Scientist: The target is a CZB domain-containing protein from Sulfurimonas, possibly just one domain of it: MGIQNRLFTTLVKVDHILFKSNAYSTVLNEDASKEFPDHKHCRMGQWYLGIGQERFGNTTAFKKMDAPHATVHDSVAKNMVFVKEHSVLKADHPKIIVENFKKMEDASMELFKDLDRMIKEYDETR

The starting design is an antibody Fv: VH: QVQLVQSGAEVKKPGASVKVSCKAFGYISTNSDIHWVRQAPGQGLEWVGWILIDSGRTNYAQKFQGRVTMTRDTSISTAYMELSRLRSDDTAVYYCARNRSGYIFEIIWGQGTMVTVSS VL: DIQMTQSPSSVSASVGDRVTIACRASESVNSRLNWYQQRPGKAPQLLIYAADNLRSGVPSRFSGSGSGTDFTLTINSLQPEDFATYYCQQKHDDPYTFGGGTKLEIK

In silico complex, binder last:
């Protein structure tokens, strides 16, 4: 029980580390062919709408994590607009791209903290 | 380009049910959501609910819980909204809207379906 | 539910005017706020997503700003084709509520 919850949160964190790495690589390579799902359609998103809600839905941290999770995906989607328009290096776009990646990273830290808090809250009520 | 085409106008009596269809033409990703939004004559927009195309999972506004059912048939690229126990204040244009995967902020709207509930 | 309060409910303006429409959320929606234009008899169309990002093909005279609870849509140099009703919608939390709309009439 406890180890399965810890393994799952680690898996979700690794998923999002890979998501971010792919986003940076896509912008650096200007790879307009890449697609990034919204937060409802990644593995964590499917869990959140399904069994995660059933198991952890009463924890405060579970309720709070959706916003930073969405922000991670939204920040990448905003940068993908510049990639798909072939405009990464135009005008003030490099500055905006860096700002969006900063927002992505801040949200990622908050998401990871919320995942840890969720497990702690759940364990405290067992 | 993706285009959403909805079924035709309906006239219903109070207590009846209506089922509105929303067919997508063009490429359809299973990573899409379909939202339903209604607009009573002369009024604003009201969110009814969504269905996730990949899982069939739904979420409805509390006002419609127990009266609305959203489904989809991925084999014919069609989503449905059924509203039961119709009342006169359900008279509205019902829109479907779809977010495209990979363009998570890009939203495509159907043309709307007028549902009139009158005795 | 997050209440979206939109103001004004209507405005009359002349071609060339600058028009600003406000949208306030009852709690923070971060930047997950969309703006739509709806012409009479037509479906709504997305103008601005995530508070301040113009949809491709939307004229640059449209702009959005804000975060948290207070958002604005601005139209610089109003054109005859801008006659429509404008709605905000929060996409932060279910139900994804809309503002009450602002009807823009061209004098």
């Amino acid at each position: 029980m406890g180890i399965q919850n810890r393994l799952f949160t680690t898996l979700v964190k690794v998923d999002h580390i890979l998501f971010k790495s792919n986003a940076y690589s896509t912008v650096l390579n200007e790879d307009a062919s890449k697609e990034f799902p919204d937060h409802k359609h990644c593995r964590m998103g499917q869990w959140y709408l399904g069994i995660g809600q059933e198991r952890f839905g009463n924890t405060t941290a579970f309720k709070k994590m959706d916003a930073p999770h969405a922000t991670v995906h939204d920040s990448v989607a905003k940068n993908m607009v510049f990639v798909k328009e072939h405009s990464v290096l135009k005008a003030d776009h490099p500055k905006i791209i860096v700002e969006n990646f900063k927002k992505m990273e801040d949200a990622s830290m908050e998401l990871f903290k919320d995942l840890d808090r969720m497990i702690k809250e759940y364990d405290e009520t067992r | 380009q993706v285009q959403l085409v909805q079924s035709g106008a309906e006239v219903k009596k109070p207590g009846a049910s209506v089922k509105v269809s929303c067919k997508a033409f063009g490429y359809i990703s299973t990573n899409s959501d379909i939202h339903w939004v209604r607009q009573a004559p002369g009024q604003g927009l009201e969110w009814v609910g969504w269905i996730l195309i990949d899982s069939g999972r739904t979420n409805y506004a509390q006002k419609f819980q127990g009266r609305v059912t959203m489904t989809r048939d991925t084999s014919i690229s069609t989503a449905y909204m059924e509203l039961s126990r119709l009342r006169s204040d359900d008279t509205a244009v019902y829109y479907c809207a779809r977010n495209r995967s990979g363009y998570i902020f890009e939203i495509i709207w159907g043309q709307g379906t007028m549902v009139t509930v009158s005795s | 539910d997050i209440q979206m309060t939109q103001s004004p409910s209507s405005v009359s303006a002349s071609v060339g005017d600058r028009v600003t429409i406000a949208c306030r959320a009852s709690e923070s929606v971060n930047s997950r706020l969309n703006w739509y234009q709806q012409r009479p008899g037509k479906a709504p169309q997305l103008l601005i997503y995530a508070a301040d990002n113009l949809r491709s093909g939307v004229p640059s005279r449209f702009s959005g700003s804000g975060s948290g609870t207070d958002f604005t849509l601005t139209i610089n140099s109003l054109q005859p084709e801008d006659f429509a009703t404008y709605y905000c919608q929060q996409k932060h939390d279910d139900p994804y509520t809309f503002g009450g709309g602002t009807k823009l009439e061209i004098k």

How does it sit on the target?

Colleague: Every structure and binding verdict here comes from computation, not experiment. Numbering runs sequentially along each chain, with binder residues marked heavy or light.

In CDR-H3, heavy Tyr103, Ile104 and Phe105 rest against target Lys84, Asp74 and Ala77, respectively. Heavy Trp50 and Arg57 meet target Leu49, the arginine also hydrogen-bonding to its backbone. Light Arg32 lies against target Ala70 and forms a salt bridge with target Asp74. Light His92 touches target Ala67, and light Tyr96 hydrogen-bonds to target Lys40. Heavy Asp33 sits near a like charge, target Asp38.

Scientist: What does light Arg32 to Thr do?

Colleague: It is predicted to impair binding. Threonine is short and neutral, so it cannot replace this CDR-L1 arginine's salt bridge to target Asp74. That is the likely cost, though the mutant cannot be placed reliably on the target.

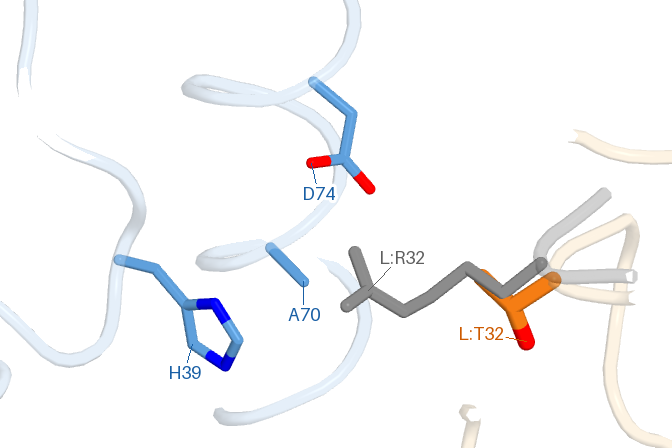
Light Arg32 to Thr, with the old side chain gray, the new one orange, and target His39, Ala70 and Asp74 blue. Only one of the repeated predictions is pictured each time, with dashes for its possible hydrogen bonds; the text follows the consensus of the predictions, so the two can differ.

Scientist: And heavy Ser55 to Glu, in CDR-H2?

Colleague: That mutant is expected to be a weaker binder. The serine only grazes target Gln46. A longer, charged side chain may fit poorly there, but its position is too uncertain to tell.

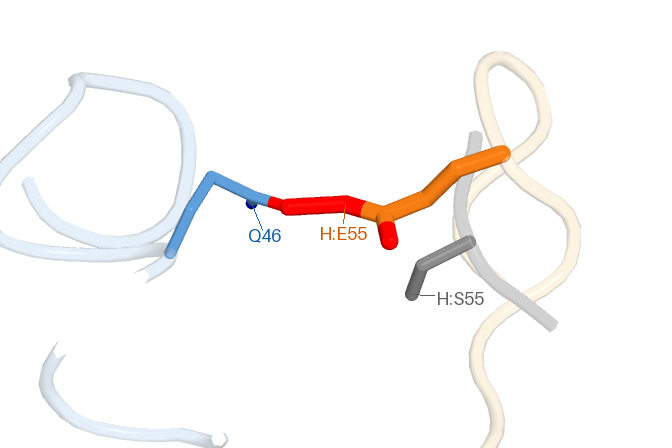
Heavy Ser55 to Glu beside target Gln46.

Scientist: What about light Tyr49 to Leu, in the framework?

Colleague: It is less likely to bind, by the model. The tyrosine just brushes target Val81, and the mutant has no dependable bound structure, so the contacts explain little. The ring may help support nearby loops.

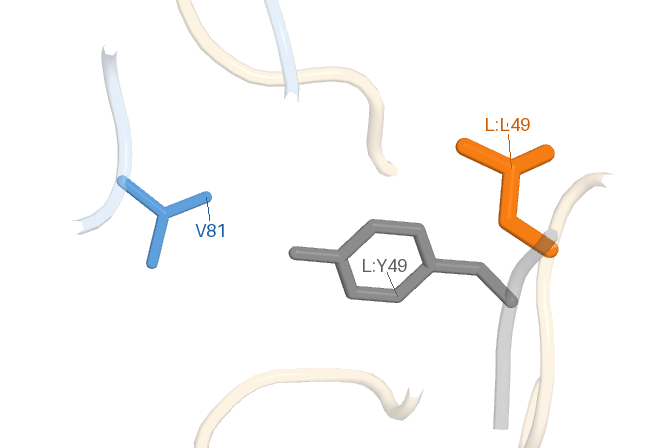
Light Tyr49 to Leu near target Val81.

Scientist: How does heavy Phe105 to Arg fare?

Colleague: It is expected to be a far weaker binder. The phenylalanine lies against target Ala77, a small nonpolar side chain on a helix. Burying a charge there would probably be costly, although the new contacts remain unresolved.

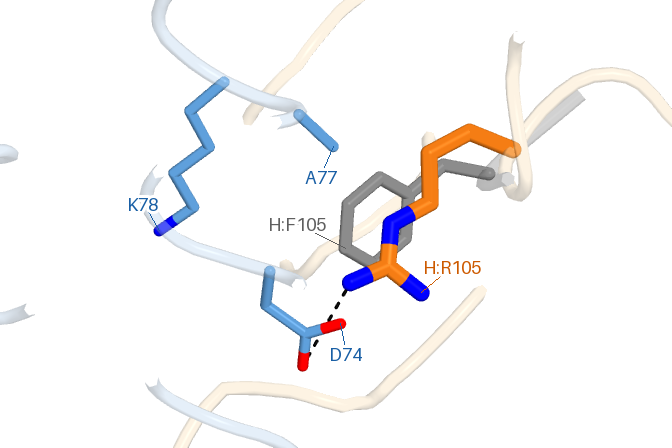
Heavy Phe105 to Arg with target Asp74, Ala77 and Lys78.

Scientist: And heavy Gly102 to Met, in the same loop?

Colleague: This is predicted to impair binding. The glycine makes glancing contact with target Phe36, and no clear binding arrangement emerges with methionine. The loop may need glycine's small size or backbone freedom.

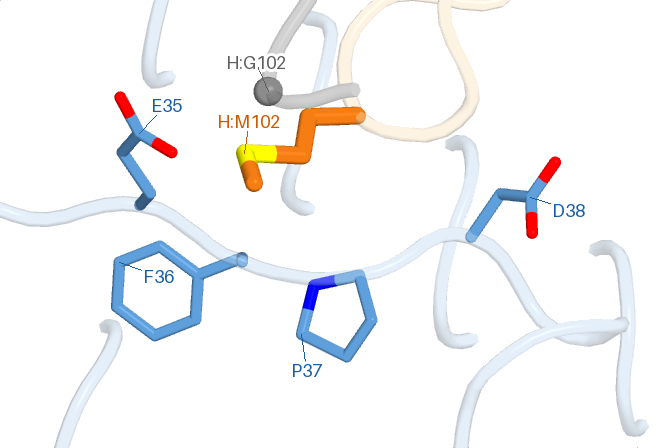
Heavy Gly102 to Met beside target Glu35, Phe36, Pro37 and Asp38.

Scientist: What happens with heavy Ile104 to Lys?

Colleague: The model makes it less likely to bind. Isoleucine presses against target Asp74. Lysine could in principle pair with that acid, but no trustworthy placement supports this, suggesting that nonpolar packing matters more. The starting design remains the current lead.

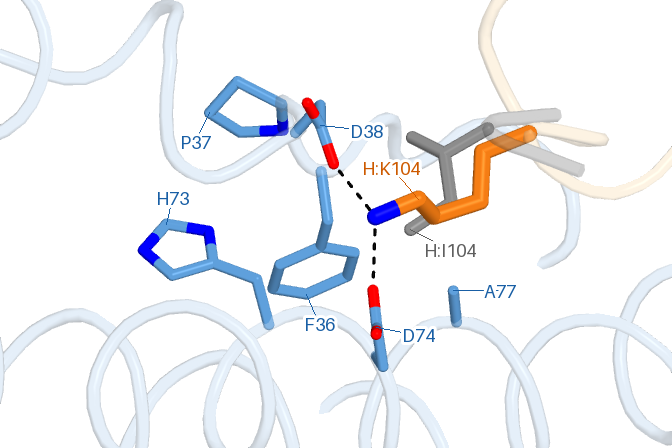
Heavy Ile104 to Lys among target Phe36, His73, Asp74 and Ala77.

Scientist: What about heavy Asn99 to Gln, in CDR-H3?

Colleague: It is predicted to improve binding and becomes the current lead. Neither side chain consistently touches the target. However, heavy Ser101 gains a hydrogen bond to target Asp38, while heavy Tyr103 gains packing and a hydrogen bond with target Glu35. The longer amide may act indirectly, adjusting how the loop presents those neighbours.

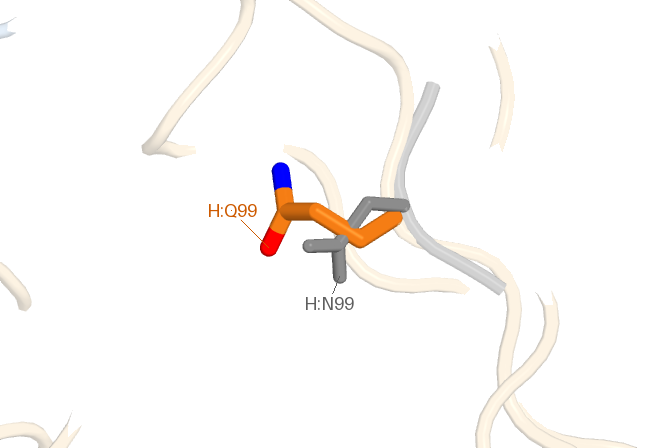
Heavy Asn99 to Gln, with no target residue close enough to draw.

Scientist: Suppose heavy Thr30 to Asn, light Ser31 to Thr and light Ser56 to Arg come together?

Colleague: Predicted binding is about the same, so none is kept. Heavy position 30, in CDR-H1, has no stable contact either way. Light Thr31, in CDR-L1, newly skims target Lys78, and light position 56, in CDR-L2, skims target Glu85 before and after. Light Arg32 gains a hydrogen bond to target Thr71, without evident net benefit.

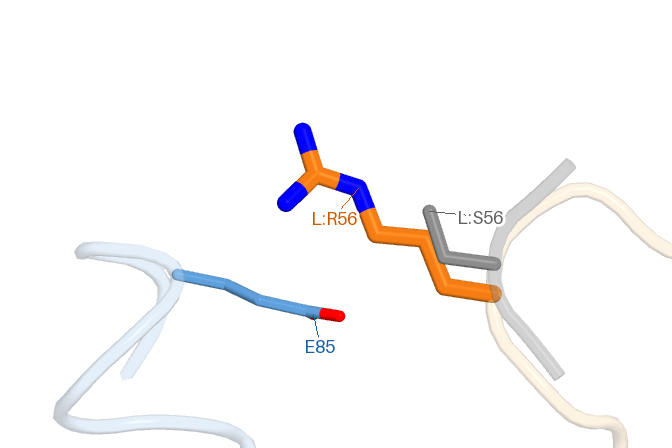
Light Ser56 to Arg near target Glu85.

Scientist: And heavy Asn31 to Arg, heavy Arg57 to Leu and heavy Ile104 to Ser together?

Colleague: That mutant is far less likely to bind, by the model, and is dropped. In the current lead, heavy Asn31 grazes target His41, heavy Arg57 holds target Leu49, and heavy Ile104 rests on target Ala77 and Lys78. Leucine's side chain cannot reproduce arginine's hydrogen bond to the backbone, and serine offers little nonpolar surface. Either could matter, but the mutant's placement is uncertain and no single mutation can be blamed.

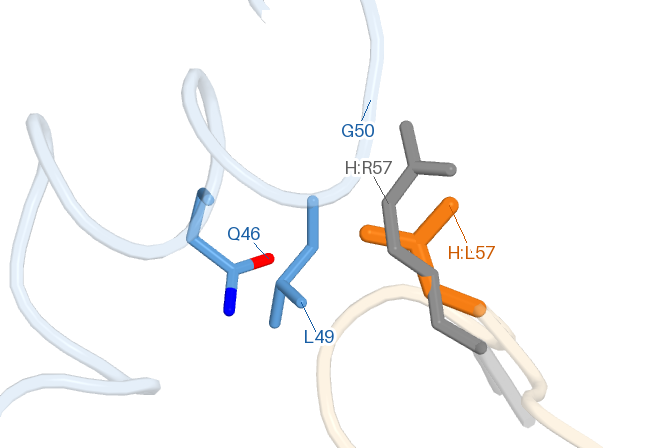
Heavy Arg57 to Leu with target Gln46, Leu49 and Gly50.

Scientist: What does heavy Phe105 to Tyr do?

Colleague: It is expected to give a stronger binder, and it is carried forward. The phenylalanine now sits against target Val81, as does the tyrosine, so the contacts do not explain the gain. Unlike arginine, tyrosine preserves a neutral aromatic ring, which plausibly suits this nonpolar patch.

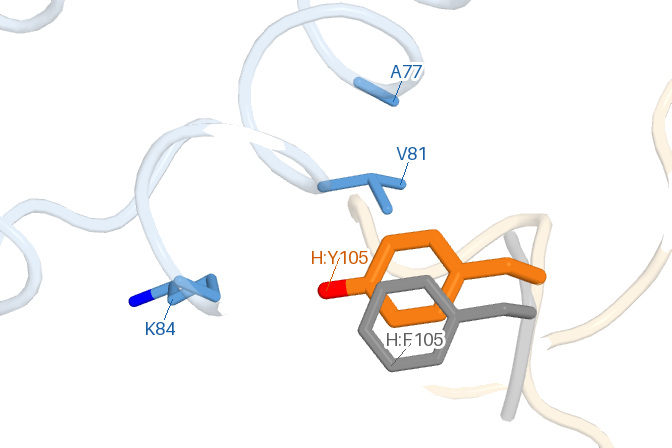
Heavy Phe105 to Tyr with target Ala77, Val81 and Lys84.

Scientist: And heavy Asn31 to Arg by itself?

Colleague: Binding is predicted to be essentially unchanged, so the current lead stays. The CDR-H1 asparagine lies against target His41, and arginine reaches target Pro37 as well. The extra contact apparently adds little.

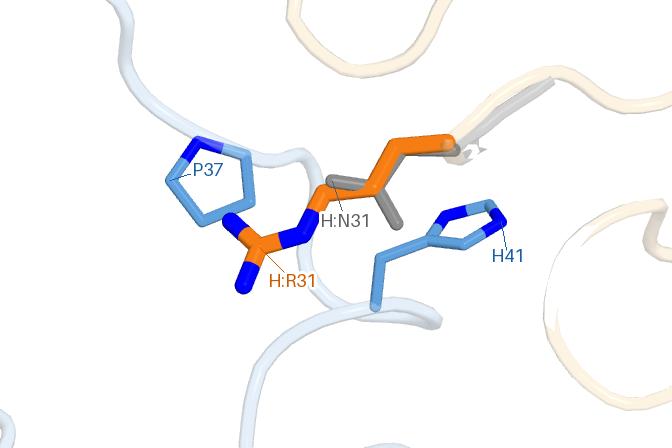
Heavy Asn31 to Arg beside target Pro37 and His41.

Scientist: How about heavy Ile104 to Leu?

Colleague: It is more likely to bind, by the model, and is kept. In the current lead, isoleucine meets target Asp74 and Ala77. Leucine retains both and adds target Lys78. It is similarly nonpolar but branches farther from the backbone, which may fit this helix face better.

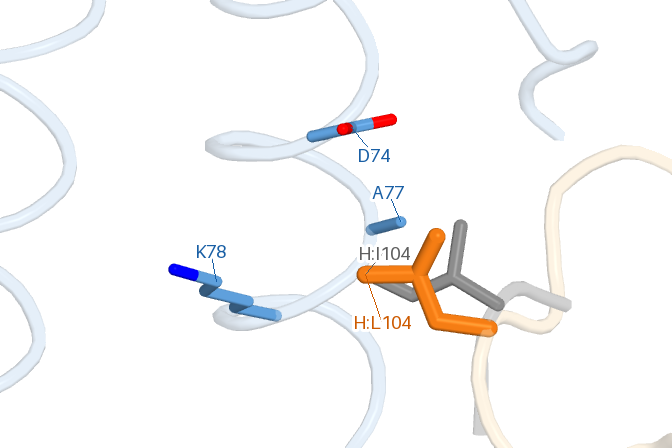
Heavy Ile104 to Leu with target Asp74, Ala77 and Lys78.

Scientist: What about light Ser31 to Asp?

Colleague: This mutation is predicted to improve binding and joins the current lead. Serine has no lasting target contact, whereas aspartate forms a salt bridge with target Lys78. Charge pairing is the likely reason, something the neutral threonine in the earlier combination cannot offer.

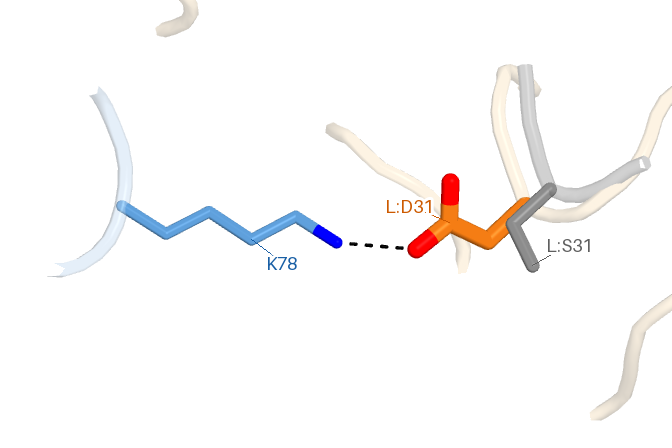
Light Ser31 to Asp beside target Lys78.

Scientist: And heavy Ile28 to Thr?

Colleague: The mutant is expected to bind about equally well and is not kept. Neither residue at this CDR-H1 position steadily engages the target, which fits the lack of effect.

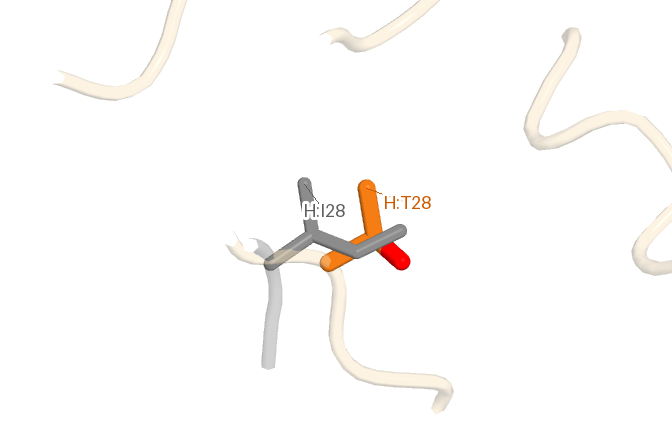
Heavy Ile28 to Thr, with no target residue near enough to show.

Scientist: What comes of combining heavy Asn31 to Arg, heavy Gly56 to Ser and light Lys91 to Tyr?

Colleague: That mutant is expected to be a stronger binder, and all three mutations are kept. Heavy Arg31 lies against target Pro37 and His41, where asparagine only brushes the histidine. Heavy position 56, in CDR-H2, makes no consistent contact either way. Light Tyr91, in CDR-L3, grazes target Asp74, while the lysine has no steady partner on the target.

Meanwhile, light Tyr96 loses its hydrogen bond to target Lys40, and light Asp31 comes near the like charge of target Asp74. These mixed changes do not clearly explain the gain. Heavy Arg31 alone makes no clear difference in an earlier lead, so the credit stays with the combination.

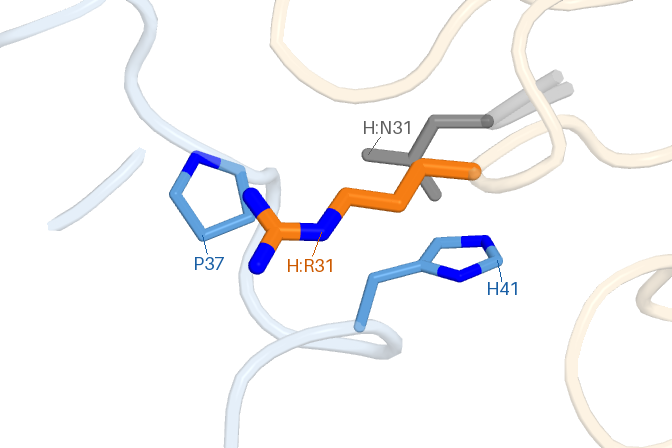
Heavy Asn31 to Arg with target Pro37 and His41.

Scientist: Which design is best overall?

Colleague: That one, which is predicted to be a far stronger binder than the start, with a confidently modelled interface. It carries heavy Arg31, Ser56, Gln99, Leu104 and Tyr105, plus light Asp31 and Tyr91.

Its sequence is: VH: QVQLVQSGAEVKKPGASVKVSCKAFGYISTRSDIHWVRQAPGQGLEWVGWILIDSSRTNYAQKFQGRVTMTRDTSISTAYMELSRLRSDDTAVYYCARQRSGYLYEIIWGQGTMVTVSS VL: DIQMTQSPSSVSASVGDRVTIACRASESVNDRLNWYQQRPGKAPQLLIYAADNLRSGVPSRFSGSGSGTDFTLTINSLQPEDFATYYCQQYHDDPYTFGGGTKLEIK

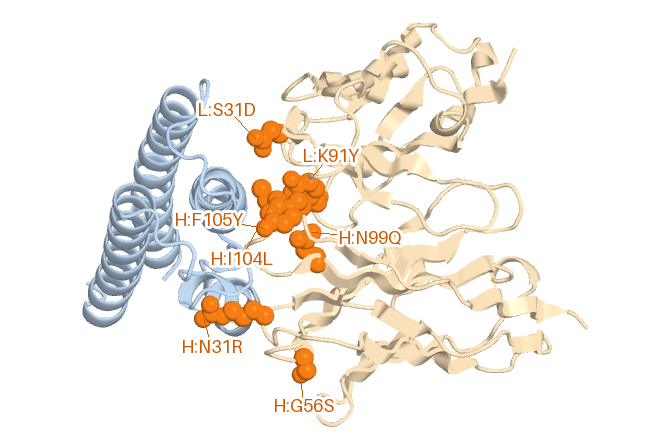
The final complex, with the target pale blue, the binder pale orange, and side chains that differ from the start as orange spheres.

Scientist: So what does this target want from a binder?

Colleague: The predictions favor nonpolar packing along the target helix from Asp74 to Val81, with leucine at heavy 104 and an aromatic ring, preferably tyrosine, at heavy 105. Complementary charges sit alongside: light Arg32 for target Asp74 and light Asp31 for target Lys78.

The target loop from Glu35 to His41 takes polar partners. Heavy Arg100 and Tyr103 engage target Glu35, heavy Ser101 bonds to target Asp38, and heavy Asp33 pairs with target Lys40. Heavy Gln99 seems to help indirectly. Heavy Trp50 and Leu52 add packing against target Lys40, while heavy Trp50 and Arg57 cover target Leu49.

The predictions also favor keeping heavy Gly102, heavy Ser55 and light Tyr49. They disfavor positive charges at heavy 104 or 105, and trading light Arg32 for a short, neutral side chain.